Biochemist: The target is an ArsR family transcriptional regulator from Burkholderiales: MNEVDIVKALSALAQPVRLEMFRALTGAGRAGMTPGTMAQTLRVSPTALSFHLKELANSGLVTQERASRNIIYRSAPEEMNSILTFLSKHCCREIEEGAHADEDQAGMQ

The starting minibinder is: SEEEEDEKLIRALRKPVEKILRRRAEAAESGEEFDAAMFEEALSEEDQAALVRIVRILRRYNRAFRRRQ

The two are predicted to dock like this:
Amino acid sequence: MNEVDIVKALSALAQPVRLEMFRALTGAGRAGMTPGTMAQTLRVSPTALSFHLKELANSGLVTQERASRNIIYRSAPEEMNSILTFLSKHCCREIEEGAHADEDQAGMQ
Amino acid sequence: SEEEEDEKLIRALRKPVEKILRRRAEAAESGEEFDAAMFEEALSEEDQAALVRIVRILRRYNRAFRRRQ
Repeated sequence: MNEVDIVKALSALAQPVRLEMFRALTGAGRAGMTPGTMAQTLRVSPTALSFHLKELANSGLVTQERASRNIIYRSAPEEMNSILTFLSKHCCREIEEGAHADEDQAGMQ
Repeated sequence: SEEEEDEKLIRALRKPVEKILRRRAEAAESGEEFDAAMFEEALSEEDQAALVRIVRILRRYNRAFRRRQ
């Protein structure tokens, strides 16, 4: 079992602002985002943003890096893969078989 | 829309997440480590269906991350 806290990760994503922030961070890729950029992009106050970033970082889904006078936040793809592997094996076994193929069989568009 | 999908996902996740958190707290009170068997025991079929939806979302995010190299 991975050391990633699956419960903490799921709890962190079960909140509208945090889910939106996580999506933005995955879209930014390895470049990541600063809190200032995130606040502007997501229209979230700096105080609320700071709180939610701490929750995401504590969950392991987001990493932070100090770069000069800035903090750069990035999604953590290795931890995300760990969560996906855990869920596929212990909850959602039918999806594990489709990990390499298209998962959308019916209801596509 | 993504916003509508997100709202449905969050609503569907609340009950399973609460059940898992409760089970984890119980394990901690007993000095046990929360493991995969306890995770599986805490979830109904309906809970599992909600988690399938989060798995699909996370896979989409993971693919988007790879494209933004």

How does it sit?

Structural biologist: Every structure and outcome here is a computational prediction, not an assay result. Binder helix 1 runs along target Val7 to Arg23, helix 2 meets target Phe86 and His90, and helix 3 covers target Met80 to Cys92, ending near Thr26.

Biochemist: With binder mutations Phe34→Met, Asp35→Ala, Arg56→Tyr and Arg68→Lys, is predicted binding stronger or weaker?

Structural biologist: Much weaker. Loop residue 34 leaves target Val7, and Lys68 lacks arginine's hydrogen bond to the target Gly27 backbone. The binder shifts, and no single mutation can be blamed.

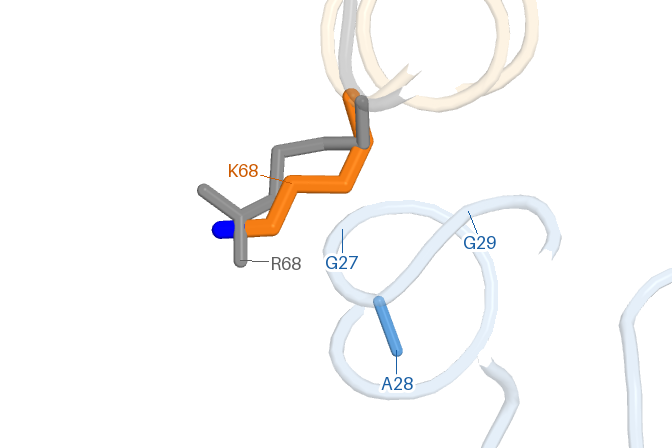
Arg68→Lys beside target Gly27, Ala28 and Gly29, with the old side chain gray, the new orange and the target blue. Each close-up shows one of several predicted models, with close polar atoms joined by dashes; some don't hold up in repeat predictions, and the text doesn't count them.

Biochemist: Does a Glu2→Asp, Ile10→Ala, Leu13→Asn, Tyr61→Arg mutant lose or gain predicted affinity?

Structural biologist: It loses heavily, with no reliable placement. Smaller or polar replacements probably weaken helix 1's hydrophobic face, and Arg61 would bring positive charge toward target Arg23.

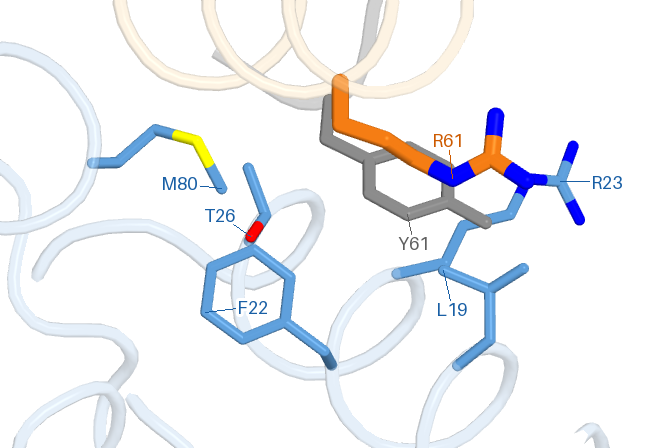
Tyr61→Arg near target Phe22, Arg23 and Thr26.

Biochemist: Would Leu58→Trp be expected to raise or lower binding?

Structural biologist: Lower it. This helix 3 residue keeps target Leu13, Met80 and Leu84 and adds Leu10, but binder Phe65 loses target Arg30. Tryptophan may be too bulky here.

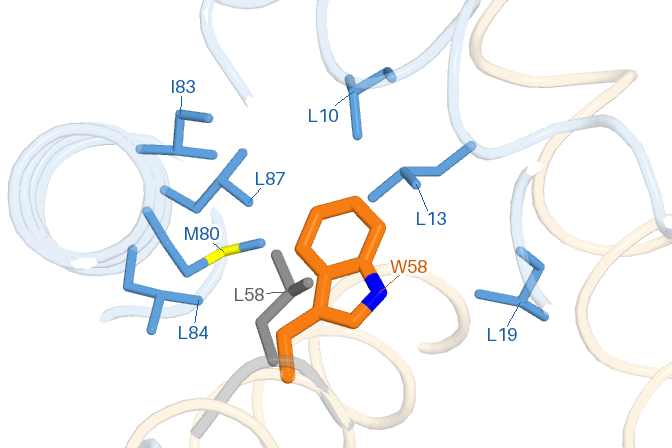
Leu58→Trp among target Leu10, Leu13, Met80 and Leu84.

Biochemist: How do Leu21→Ile, Arg24→Gln, Gln48→Met and Leu58→Phe alter modelled recognition?

Structural biologist: It is about unchanged, so the starting design remains the current lead. Residue 24 loses its salt bridge to target Asp5, and 58 leaves target Leu84. New contacts with target Glu3 in a shifted pose may compensate.

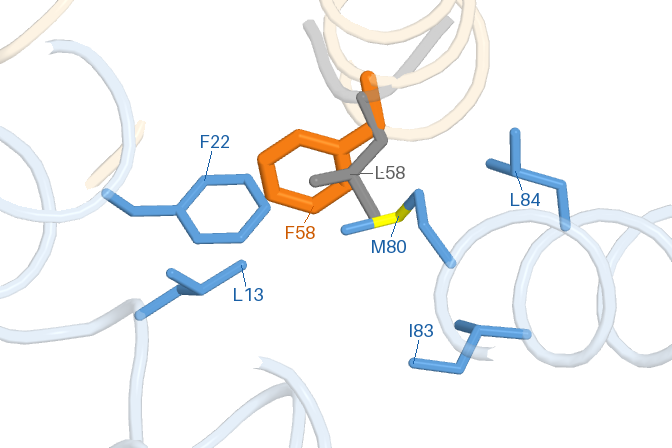
Leu58→Phe near target Leu13, Met80 and Leu84.

Biochemist: True or false: Leu13→Tyr, Ala36→Tyr, Leu58→Phe and Arg59→Met would cost predicted binding.

Structural biologist: True, a great deal, and no convincing complex forms. The tyrosines may crowd target Ala14 and His90, while methionine cannot keep arginine's salt bridge to target Glu103.

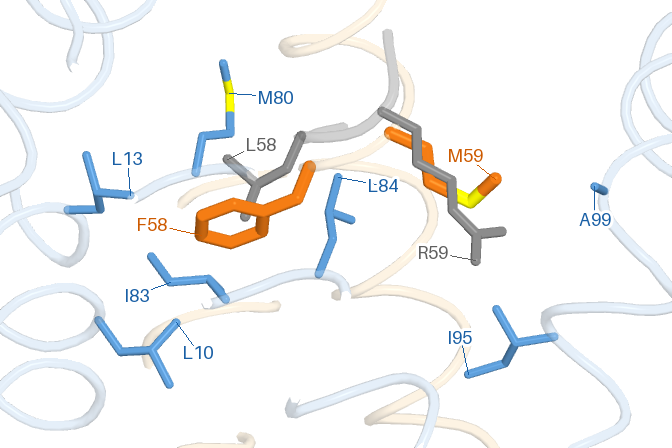
Leu58→Phe and Arg59→Met near target Met80, Leu84 and Ile95.

Biochemist: Would Ile20→Arg, Val55→Ile, Arg59→Ala and Asn62→Ser make a stronger or weaker binder in the model?

Structural biologist: Far weaker, with the pose uncertain. Arg20 would put charge against hydrophobic target Val7, and shortening 59 and 62 probably sacrifices hydrogen bonds to target Ser88 and Asn81.

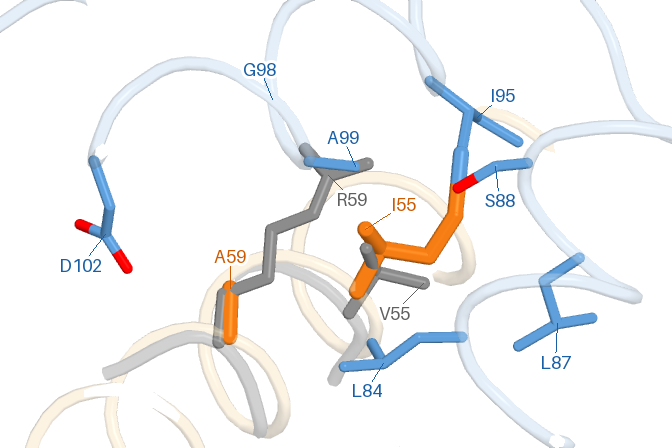
Val55→Ile and Arg59→Ala near target Leu84, Leu87 and Ser88.

Biochemist: Is predicted affinity lost or gained with Ile10→Leu, Ile20→Leu, Arg53→Glu and Arg68→Asn?

Structural biologist: Gained, and this becomes the current lead. Both leucines keep their partners, Asn68 retains the hydrogen bond to target Gly27, and Glu53 makes no lasting contact. Binder Phe39 picks up target Cys91. Leucine's preference for helices may help, but the contacts explain little.

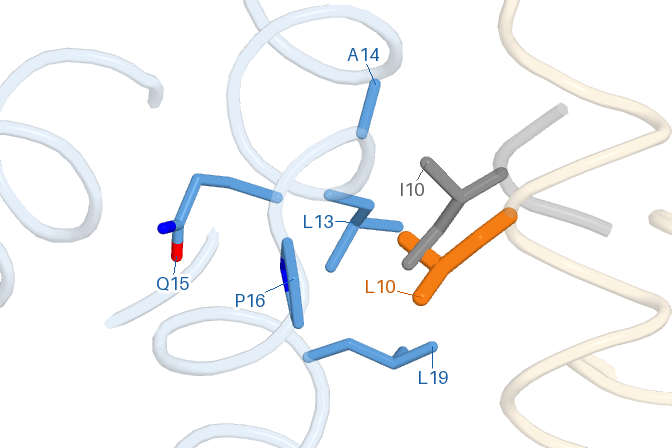
Ile10→Leu against target Ala14, Gln15, Pro16 and Leu19.

Biochemist: Should Glu2→Lys, Leu13→Val, Ala36→Leu and Phe65→Glu raise or lower modelled binding?

Structural biologist: Lower it sharply. Charge reversal at position 2 removes a salt bridge to target Arg23, Glu65 abandons the ring's patch around target Pro77, and the binder shifts.

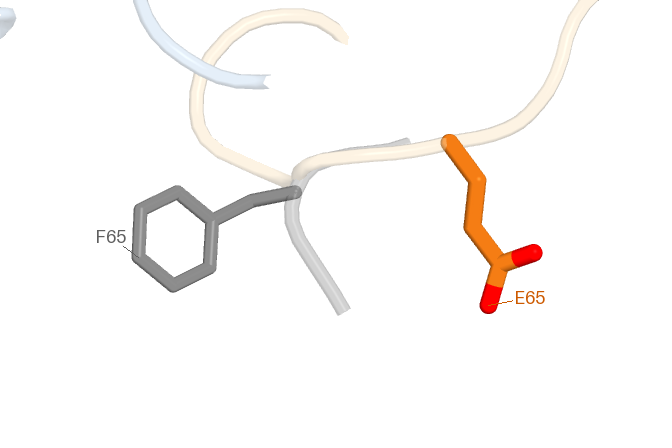
Phe65→Glu, with the old binder overlaid on the new pose and no target residue close enough to draw.

Biochemist: What does Leu13→Val alone do to predicted recognition?

Structural biologist: It worsens, though less severely. From helix 1, leucine reaches target Leu10, Leu13 and Ala14. Valine touches only Ala14, so it seems too short.

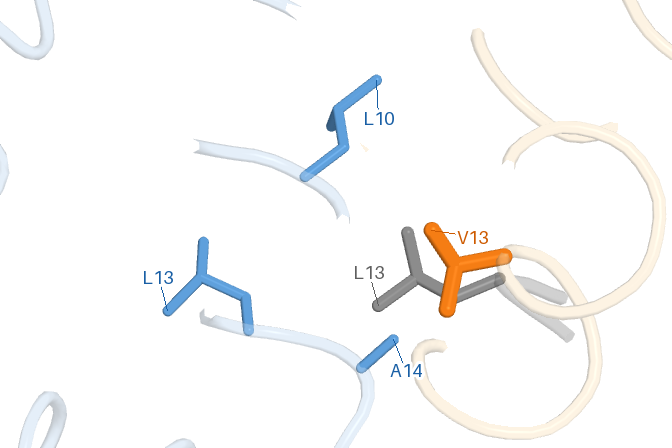
Leu13→Val beside target Leu10, Leu13 and Ala14.

Biochemist: True or false: Val55→Lys would cost binding in the model.

Structural biologist: False; it gains, and joins the current lead. Lysine keeps helix 3 against target Leu84 and Leu87, adding a hydrogen bond to Ser88 and a salt bridge to Glu96. Its hydrocarbon stem apparently stands in for valine while its tip reaches polar partners.

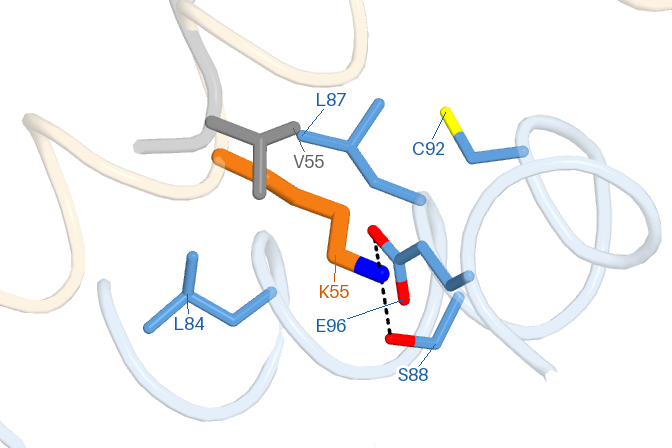
Val55→Lys with target Leu84, Leu87, Ser88 and Glu96.

Biochemist: With Leu10→Phe, Leu20→Phe, Gln48→Lys and Phe65→Pro, is predicted binding stronger or weaker?

Structural biologist: Much weaker. The binder moves, taking residue 20 from target Val7 to Phe86, while 48 and 65 lose contact. The larger rings may not fit, and proline probably distorts helix 3.

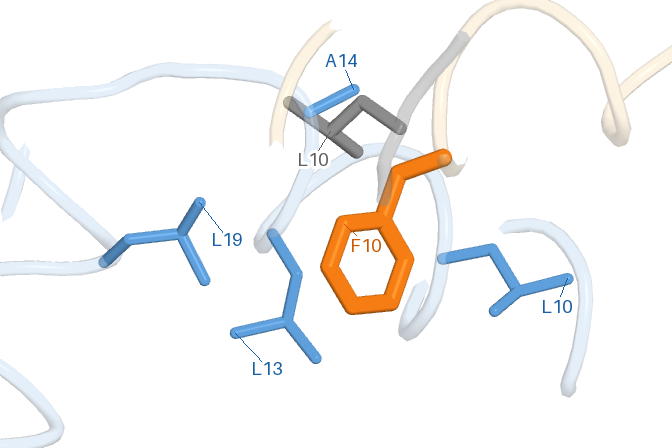
Leu10→Phe near target Leu10, Ala14 and Leu19, with the old binder overlaid on the new pose.

Biochemist: Does Arg24→Leu lose or gain computed affinity?

Structural biologist: It loses greatly, leaving no dependable pose. In the current lead this helix 1 arginine only rests on target Val7, which hardly explains so much. Glutamine was tolerated in combination, so polarity near target Asp5 may matter.

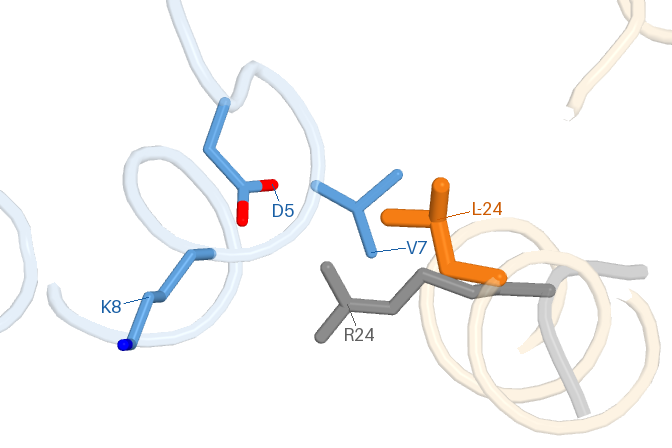
Arg24→Leu overlaid on the earlier pose, near target Asp5, Val7 and Lys8.

Biochemist: Would Glu5→Tyr, Phe39→Asp, Ala64→Gln and Phe65→Ser be expected to raise or lower binding?

Structural biologist: Lower it greatly, and the pose changes. Asp39, in helix 2, gives up target Ile6, Phe86, Leu87 and His90, a surface ill suited to charge. Ser65 hydrogen-bonds to target Ser75 but loses the ring's packing on Pro77.

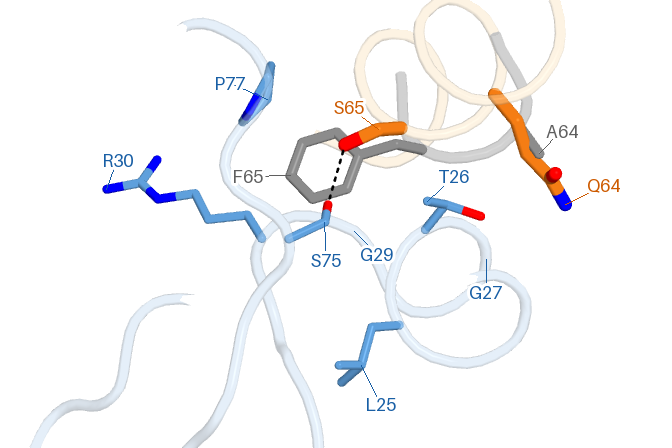
Phe65→Ser and Ala64→Gln near target Thr26, Ser75 and Pro77.

Biochemist: How does Glu40→Lys alter modelled recognition?

Structural biologist: It worsens markedly. The helix 2 glutamate hydrogen-bonds to target His90, which lysine merely grazes. Positive charge may also be unwelcome near target Arg93.

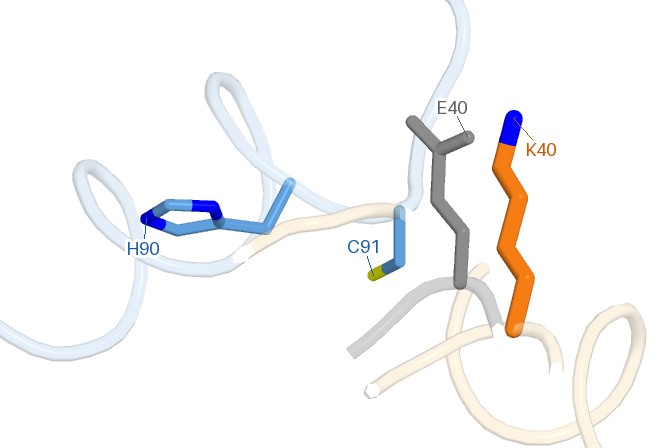
Glu40→Lys near target His90 and Cys91, with the old binder overlaid on the new pose.

Biochemist: True or false: Glu40→Arg, Gln48→Lys, Tyr61→Met and Asn62→Leu would cost predicted binding.

Structural biologist: True, severely. Arg40 reaches target His90 but sits near the like charge of Arg93. Lys48 loses a hydrogen bond to target Cys92, and Leu62 loses those to target Pro77 and Asn81. Met61 keeps tyrosine's partners.

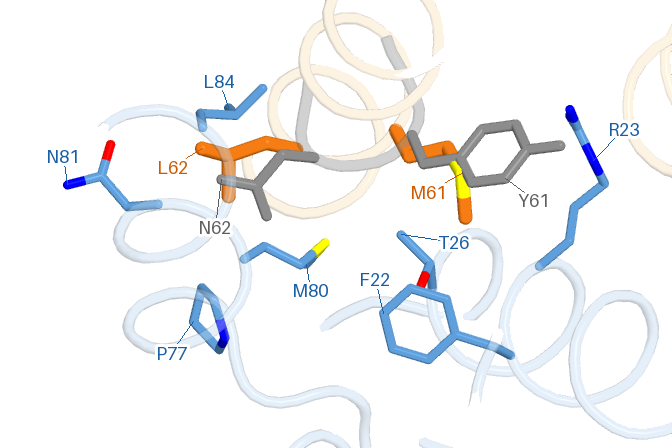
Asn62→Leu and Tyr61→Met near target Phe22, Pro77 and Asn81.

Biochemist: Would Gln48→Leu, Val52→Ala, Tyr61→Met and Phe65→Tyr give stronger or weaker predicted binding?

Structural biologist: Stronger, and all four enter the current lead. Along helix 3, Leu48 trades a hydrogen bond for packing on target Cys91, Ala52 only brushes the target, Met61 holds target Phe22 and Arg23, and Tyr65 covers target Thr26, Gly29 and Pro77. Binder Glu5 gains a salt bridge to target Arg23, while Lys55 loses its own. No one mutation can take the credit.

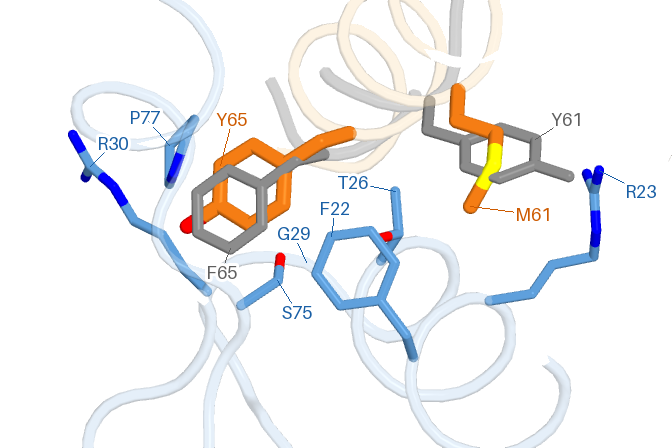
Phe65→Tyr and Tyr61→Met near target Phe22, Arg23, Thr26 and Pro77.

Biochemist: Does a Glu5→Phe, Leu13→Phe, Ala36→Asn, Ala52→Phe mutant lose or gain predicted affinity?

Structural biologist: It loses substantially. Phe13 keeps leucine's partners and Asn36 hydrogen-bonds to target His90, but binder residues 2 and 5 both lose their salt bridges to target Arg23, probably loosening helix 1.

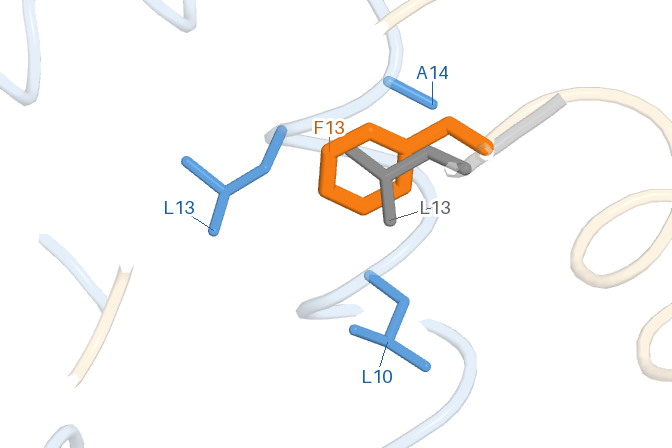
Leu13→Phe beside target Leu10, Leu13 and Ala14.

Biochemist: Should Glu2→Val, Glu5→Asn, Asn62→Pro and Tyr65→Trp raise or lower modelled binding?

Structural biologist: Lower it drastically, with no trustworthy pose. Two acidic partners of target Arg23 disappear, and proline likely disrupts helix 3 while removing asparagine's hydrogen bonds.

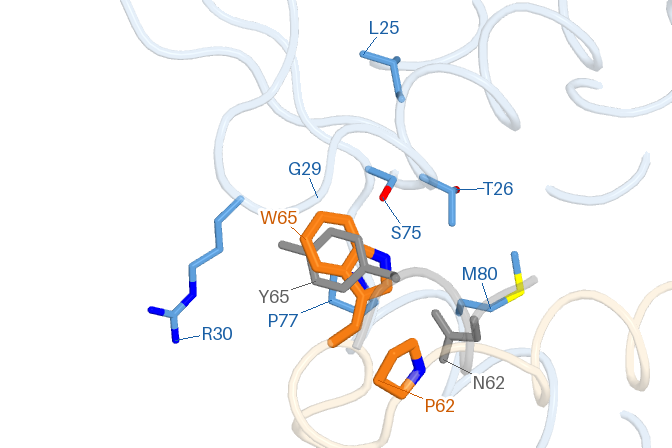
Tyr65→Trp and Asn62→Pro overlaid on the earlier pose, near target Thr26, Pro77 and Met80.

Biochemist: Which design is best overall?

Structural biologist: The one carrying Ile10→Leu, Ile20→Leu, Gln48→Leu, Val52→Ala, Arg53→Glu, Val55→Lys, Tyr61→Met, Phe65→Tyr and Arg68→Asn. It is predicted to bind far better than the start, with a confidently modelled interface.

Its sequence is: SEEEEDEKLLRALRKPVEKLLRRRAEAAESGEEFDAAMFEEALSEEDLAALAEIKRILRRMNRAYRRNQ

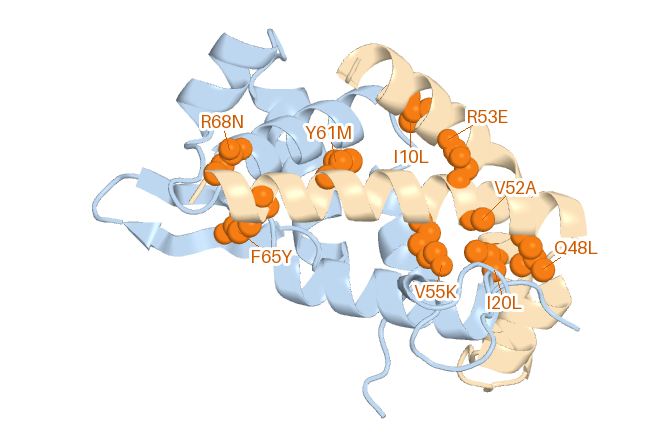
The whole complex, with the target pale blue, the binder pale orange and side chains differing from the start as orange spheres.

Biochemist: What does this target want from a binder?

Structural biologist: On helix 1, the predictions favor acidic residues at 2, 5 and 6 around target Arg23, leucines at 10, 13 and 20 along the target's hydrophobic stretch from Val7 to Leu19, and arginine at 24. On helix 2, they favor Phe39 against target Phe86 and Glu40 beside His90. On helix 3, they favor moderately sized hydrophobic residues at 48, 58 and 61, Lys55 reaching target Ser88, Asn62 bonding to target Asn81, and an aromatic ring at 65 over target Pro77.

The single mutants give the clearest warnings: avoid valine at 13, leucine at 24, lysine at 40 and tryptophan at 58. Less certainly, the combined mutants argue against charge at 20 or 39, proline in helix 3, and stripping away the acids around target Arg23.